User: The target is a DUF5675 domain-containing protein.

Target sequence: MKQLRLIRVTEFNNATLGVLCIDDSPEMVTLEDAWRDNERRISCIPVGRYTIKLHRSPKFGLTYQVMNVPERDQILFHAGNTHKDTHGCILLGLQYGRLDKETAILASRSAFQKFMDLMAGATEAQLVVIDAYGGGRVH

Starting nanobody: EVQLVESGGGLVQAGESLRLSCAASGSISNFLAIGWYRQPPGKQREGVAAIIFNGSTIYAESVKGRFAISKANAKNTVYLQMNSLRPEDTAVYYCKVYLPFDSYWGQGTQVTVSS

Backbone model:
């Protein structure tokens, strides 16, 4: 079973920034919402261990859904560039940059394709979400 | 397994510069991320700057254009160049290294900026 680690490095203003590792290999960067008490559509999800499952989204097509998030549903991996694109989901990118004077992830469609290629053949996997910067966040 | 030691802090006047160093006791060439964080008096620790495994850098908006993170691979050392310092930059500064299986904090170095 594939093992994913989402390592959150820091949070600035409205975004949480991190690294996604797949089977112990750092593959891409991530952007999520800032922590807002696990509120639907505006918060990143709590730290912890989750199962992710292959899922067909009407809006995003084939992706993976993070299962059993307390009080949440439809937490998906997908393409996007800034916190305005996420609504509580996990956005994937190949590098950090800026768009319209805010922090962004870039090459997000390519990163998402790379993610789906690396996940090919897996109907489910394990995801560990880690708040590793020690800033006193409740996740 | 890895120890981090910050140095280069001190007391400076507003507008001056400091360079912080974070020296690692072992190789950090396989890092996932390396970050600088600070804890201002009476406040929670906050992110300042980071460098990611792929060379990307990120900065807090309050320090962008004034601070620069860099890494000297041959010396196992990460730097934070802090220019145009302001009183609100006063804090204990920490480095943190994320490795594949563990992460390590430094002990911190005090930076005090007087007006």
């Amino acid at each position: 079973m594939k093992q994913l680690r989402l390592i959150r490095v820091t949070e600035f203003n409205n975004a949480t920034l991190g690294v996604l590792c797949i089977d112990d290999s750092p593959e891409m960067v991530t952007l999520e919402d800032a922590w807002r008490d696990n509120e639907r559509r505006i918060s990143c999800i709590p730290v912890g261990r989750y199962t992710i499952k292959l899922h067909r989204s009407p809006k995003f097509g084939l992706t993976y859904q993070v299962m059993n998030v307390p009080e949440r549903d439809q937490i998906l991996f997908h393409a996007g560039n800034t916190h305005k694109d996420t609504h509580g989901c996990i956005l994937l990118g190949l590098q950090y940059g800026r768009l319209d004077k805010e922090t962004a992830i870039l090459a997000s469609r390519s990163a998402f394709q790379k993610f789906m290629d690396l996940m090919a053949g897996a109907t489910e996997a394990q995801l560990v979400v880690i708040d590793a910067y020690g800033g006193g966040r409740v996740h | 397994e890895v120890q981090l030691v910050e140095s280069g802090g001190g007391l400076v006047q507003a507008g001056e510069s400091l360079r912080l160093s974070c020296a690692a006791s072992g190789s950090i060439s396989n890092f996932l991320a390396i970050g600088w964080y600070r804890q201002p008096p009476g406040k929670q620790r906050e992110g300042v700057a980071a460098i990611i495994f792929n060379g990307s850098t990120i900065y807090a908006e309050s320090v962008k254009g004034r601070f620069a993170i860099s890494k000297a691979n041959a010396k196992n050392t990460v730097y934070l160049q802090m220019n145009s310092l302001r009183p609100e930059d006063t804090a204990v500064y920490y480095c943190k290294v994320y490795l594949p299986f563990d992460s390590y904090w430094g002990q911190g170095t005090q930076v005090t900026v007087s007006s």

Reply: All the structures and binding changes discussed here are computational predictions, not experimental observations.

User: Numbering each chain sequentially, what does F53W in the nanobody's CDR2 do?

Reply: Predicted binding is weaker than for the starting design. Phe53 lies against the target's Val19, Pro26, Glu27 and Met28. Tryptophan keeps these neighbors and also reaches Val29, so the contacts alone don't explain the drop. Phe53 stays.

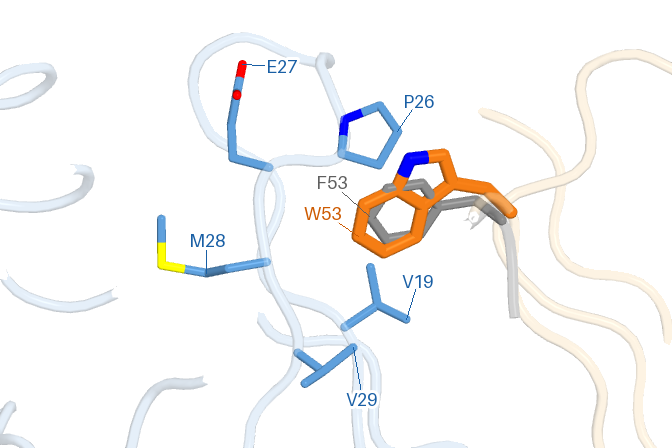
F53W, with the old side chain in gray, the new one in orange, and target residues Val19, Pro26, Glu27, Met28 and Val29 in blue. These views use one predicted model apiece and draw its polar contacts as dashes; the text counts only contacts that most of the models share.

User: What about S56T, in the same loop?

Reply: The modelled interface deteriorates sharply. Ser56 rests against target Tyr96 and hydrogen-bonds to its backbone. Threonine keeps the contact but loses the bond, perhaps because its extra methyl turns the hydroxyl away. The binder's Tyr98 and Trp105 also lose their packing with target Val9 and Tyr133, respectively.

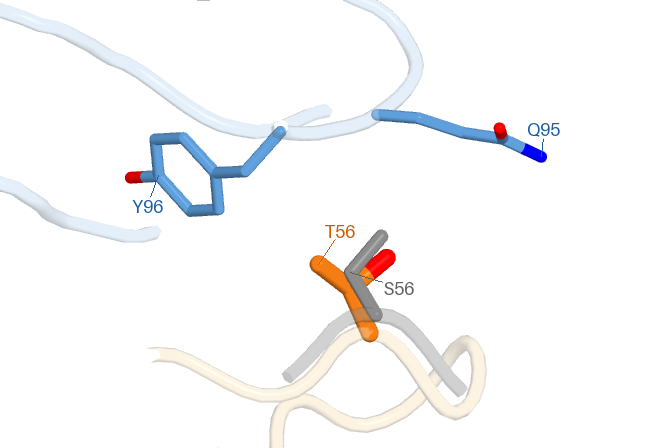
S56T beside the target's Gln95 and Tyr96.

User: How does F53G fare?

Reply: It scores far below the starting design. Glycine removes the ring that covers target Val19, Pro26, Glu27 and Met28. The complex can no longer be placed reliably, so the new contacts are unknown, but this largely nonpolar patch probably needs a substantial side chain.

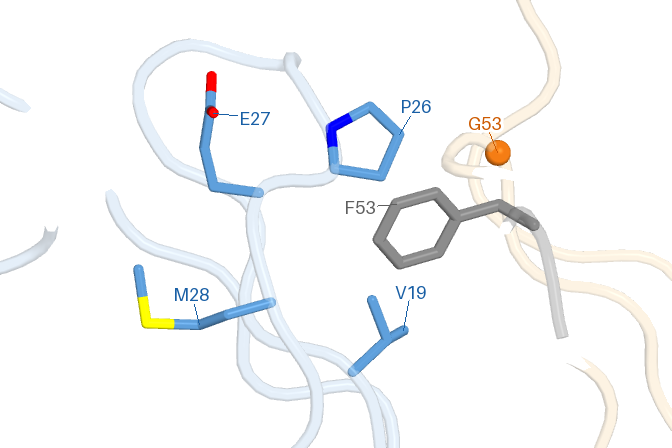
F53G with target residues Val19, Pro26, Glu27 and Met28.

User: And I58F, further along CDR2?

Reply: This design is predicted to bind much more weakly. Ile58 sits among the target's Phe12, Leu17 and Tyr96, while the phenylalanine variant yields no dependable binding arrangement. A rigid ring may be too bulky for the space, even among hydrophobic neighbors.

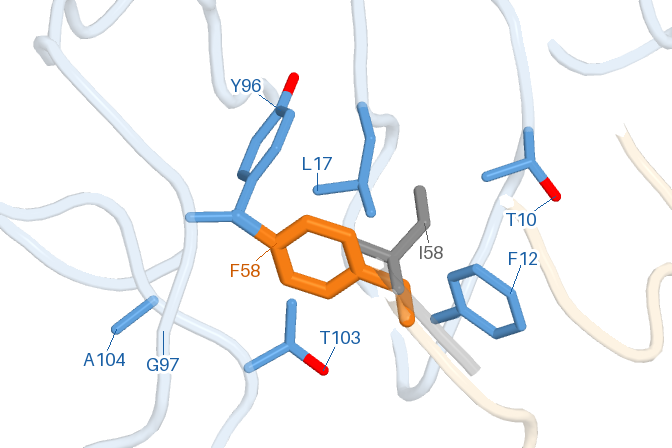
I58F amid target residues including Thr10, Phe12, Leu17 and Tyr96.

User: What happens with Y98S in CDR3?

Reply: Predicted binding is far weaker. Tyr98 lies across target Ile7, Val9 and Ala132 and hydrogen-bonds to the Ala132 backbone, whereas serine only grazes Val9. It has a hydroxyl too, but apparently lacks the reach and nonpolar surface needed. New contacts from binder Leu32 to target Val19 and binder Phe101 to target Arg5 don't compensate.

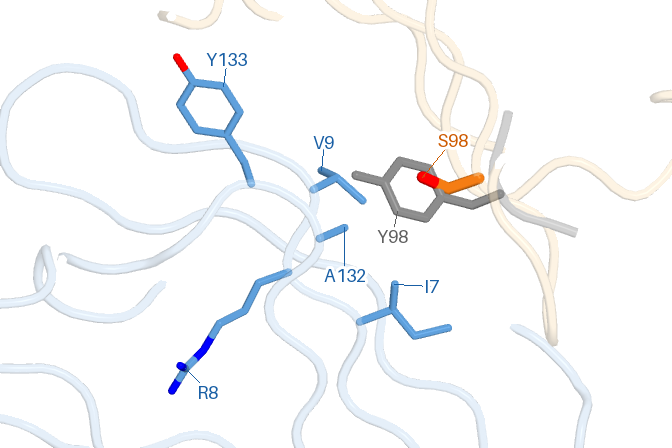
Y98S with the target's Ile7, Arg8, Val9, Ala132 and Tyr133.

User: What does I34M in CDR1 change?

Reply: It scores well below the starting nanobody, which remains the best design so far. Neither isoleucine nor methionine makes lasting contact with the target, so contacts don't account for this large loss. The side chain may instead support the nanobody's own fold.

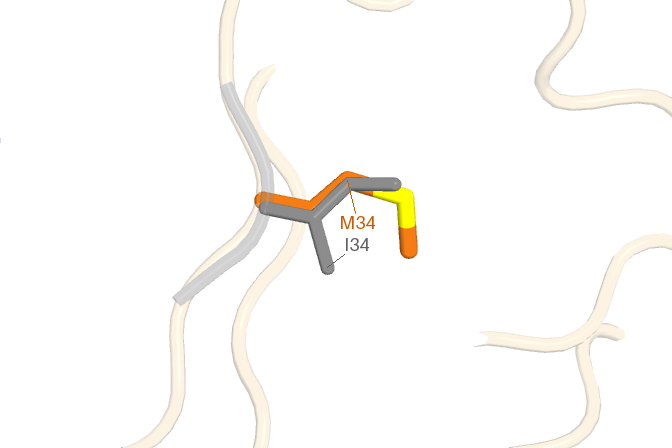
I34M, with no target residue near enough to be drawn.

User: How about P100L in CDR3?

Reply: The modelled interface improves, making this the best design so far. Pro100 only brushes target Arg5. Leucine forms a backbone hydrogen bond to that arginine and settles against target Cys21 and Asp24. Removing proline's ring may let the backbone adjust, while the longer side chain covers more surface. Nearby, binder Tyr98 gains a hydrogen bond to the target's Val9 backbone, and binder Phe101 shifts from target Asp24 to Arg5.

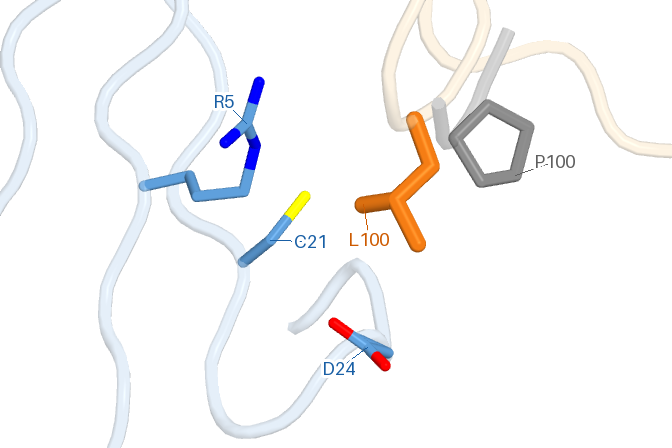
P100L next to target Arg5, Cys21 and Asp24.

User: With that carried forward, what does L100D do?

Reply: Predicted binding becomes much weaker, so Leu100 stays. Aspartate retains the backbone bond to target Arg5 but gives up Cys21 and Asp24, and binder Tyr98 loses both its packing and its bond with target Val9. This suggests that the backbone bond alone is insufficient and leucine's nonpolar bulk matters. The new negative charge may also repel target Asp24.

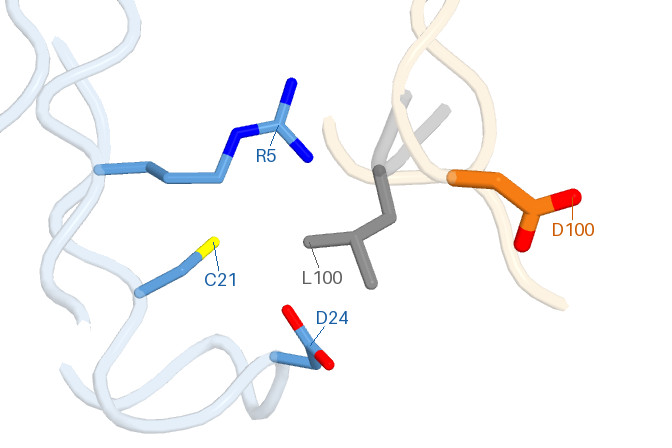
L100D next to target Arg5, Cys21 and Asp24.

User: Back in CDR2, what about I58A?

Reply: This design is predicted to bind more tightly, and I58A joins P100L in the best design so far. Alanine keeps isoleucine's contact with target Tyr96 but no longer reaches Phe12 or Leu17. Binder Ile52 picks up target Val19, while binder Phe53 and Ser56 lose packing with target Glu27 and Tyr96, respectively. Taken with I58F, the result suggests a cramped spot where a small side chain lets the loop sit more comfortably.

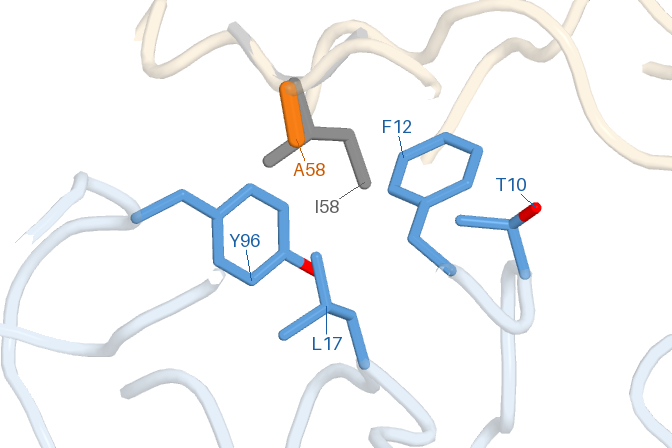
I58A among the target's Thr10, Phe12, Leu17 and Tyr96.

User: How does F53W behave on this background?

Reply: It scores about level with the best design so far and isn't kept. Phe53 now touches target Val19, Pro26 and Met28, and tryptophan adds Glu27. The same mutation is unfavorable in the starting design, so its cost seems to depend on the surrounding sequence, though the larger ring helps in neither case.

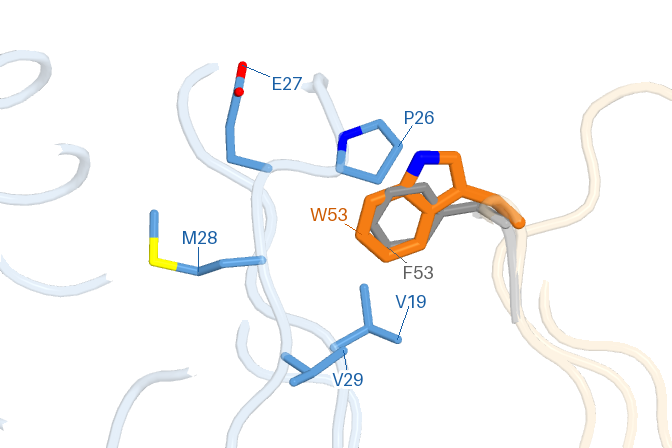
F53W with target Val19, Pro26, Glu27, Met28 and Val29.

User: What is the effect of Y59I in CDR2?

Reply: Predicted binding is essentially unchanged, and Tyr59 stays. Tyrosine only skims the target's Phe12 and Arg98, and isoleucine only skims Phe12. A position this peripheral probably has little to lose.

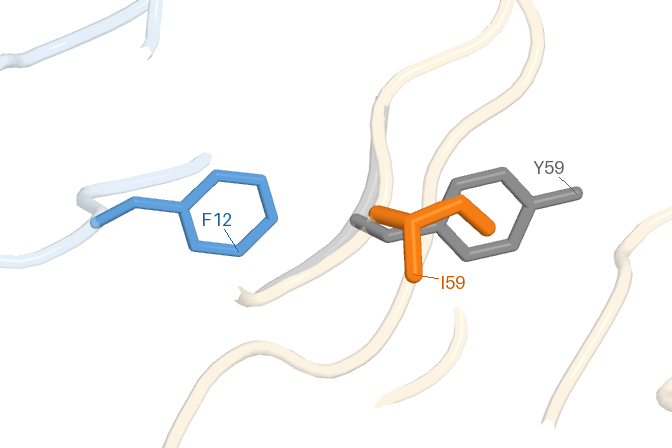
Y59I near target Phe12.

User: And S56N?

Reply: The modelled interface holds steady, so the mutation isn't adopted. Like serine, asparagine hydrogen-bonds to the backbone of target Tyr96, and it also leans against Gln95 and Tyr96. Either polar side chain appears able to supply the bond, with no evident benefit from the added packing.

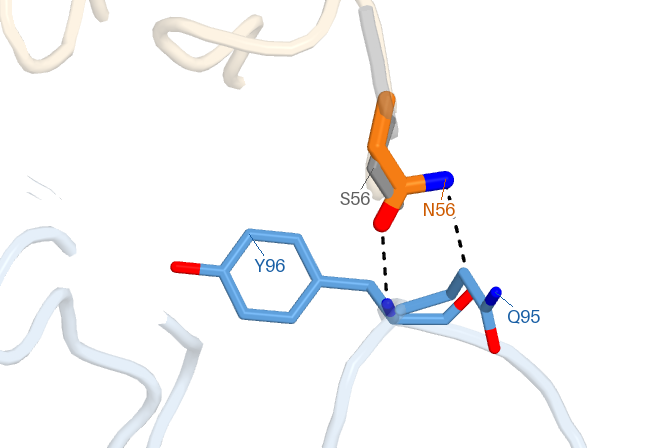
S56N alongside target Gln95 and Tyr96.

User: What does N54G do, also in CDR2?

Reply: It scores below the best design so far. Asn54 hydrogen-bonds to the backbone of target Leu94, while glycine makes no consistent contact. Neighboring binder residues gain some packing, but binder Gly47 and Tyr98 lose their hydrogen bonds to target Tyr133 and Ala132, respectively. The asparagine, which is retained, may help set the position of the wider interface.

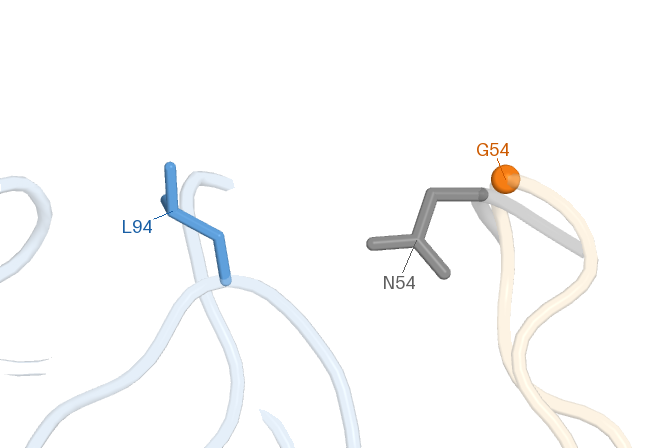
N54G beside target Leu94.

User: How does F101K in CDR3 compare?

Reply: It is predicted to bind about as tightly, and Phe101 remains. The ring rests on target Arg5, whereas lysine makes only glancing contact with Arg5 and Asp24. No salt bridge to that aspartate appears, and the ring's own contribution seems small.

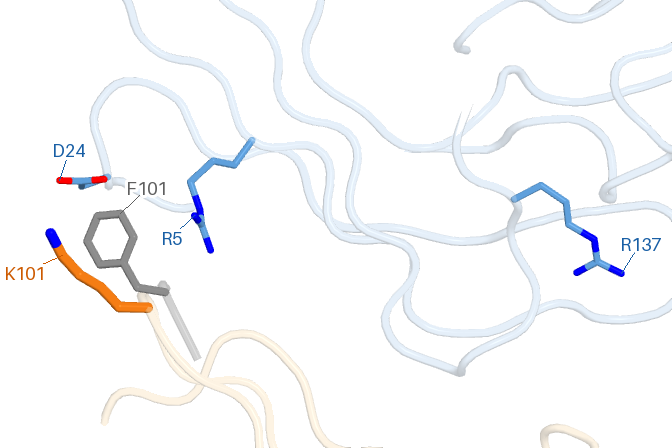
F101K with the target's Arg5, Asp24 and Arg137.

User: What happens with S56A?

Reply: The modelled interface deteriorates, so Ser56 stays. Without a hydroxyl, alanine loses the bond to the target's Tyr96 backbone and scarcely meets Gln95 and Tyr96. Serine and asparagine make this bond and fare alike, while threonine and alanine lack it and fall behind, which points to the bond as the useful feature.

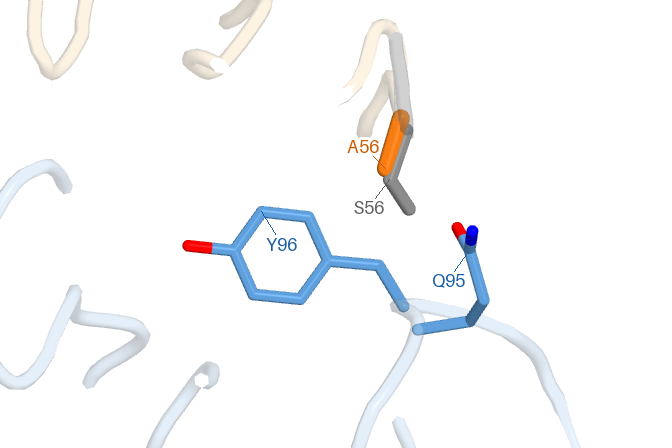
S56A near target Gln95 and Tyr96.

User: What about S103N in CDR3?

Reply: Predicted binding hardly moves, and the mutation is left out. Ser103 hydrogen-bonds to the backbone of target Gly136, while asparagine has no stable partner. Elsewhere, binder Tyr98 gains a bond to the target's Arg8 backbone and binder Phe53 reaches target Glu27, though binder Phe101 leaves target Arg5. These changes may roughly cancel.

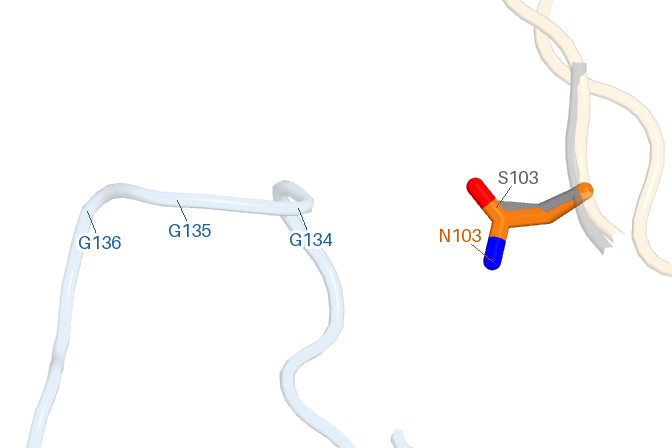
S103N by the target's Gly134, Gly135 and Gly136.

User: And I52P in CDR2?

Reply: It scores on a par with the best design so far, which keeps Ile52. Isoleucine contacts target Val19 and Tyr96, and proline trades Val19 for Val29. Binder Phe53 and Ser56 gain packing, while binder Gly47 and Tyr98 lose their bonds to target Tyr133 and Ala132. Proline's nonpolar ring seems an adequate substitute.

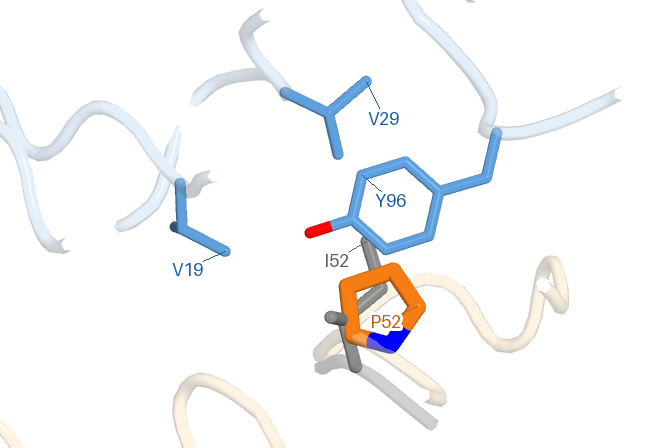
I52P with target Val19, Val29 and Tyr96.

User: Which design is best overall?

Reply: The one carrying I58A/P100L. Its predicted binding is stronger than the starting nanobody's, and its interface is modelled with confidence.

Final sequence: EVQLVESGGGLVQAGESLRLSCAASGSISNFLAIGWYRQPPGKQREGVAAIIFNGSTAYAESVKGRFAISKANAKNTVYLQMNSLRPEDTAVYYCKVYLLFDSYWGQGTQVTVSS

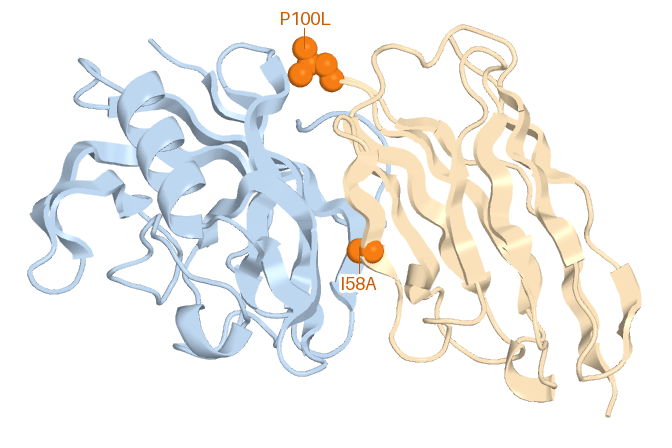
The final complex, with the target in pale blue, the binder in pale orange and the I58A/P100L side chains as orange spheres.

User: What does this target want from a binder?

Reply: The predictions favor nonpolar side chains laid over the target's strands, together with hydrogen bonds to its backbone. In CDR3, that means Tyr98 covering target Ile7 and Val9 while bonding to the backbones of Val9 and Ala132, and Leu100 against target Cys21 and Asp24. In CDR2, it means Phe53 over target Val19, Pro26 and Met28, Asn54 bonding to target Leu94, serine or asparagine at 56 bonding to target Tyr96, and a small residue such as alanine at 58.

Binder Tyr37 and Trp105 also meet target Tyr133, and binder Glu61 and Asp102 form salt bridges with target Arg98 and Arg137, though no mutation tests their importance. Binder positions 52, 59, 101 and 103 tolerate the substitutions tried, without gain.

The predictions argue against stripping the binder's rings at 53 or 98, placing a bulky ring at 58 or aspartate at 100, losing the hydrogen bonds at 54 or 56, and putting methionine at 34, even though that position has no lasting contact with the target.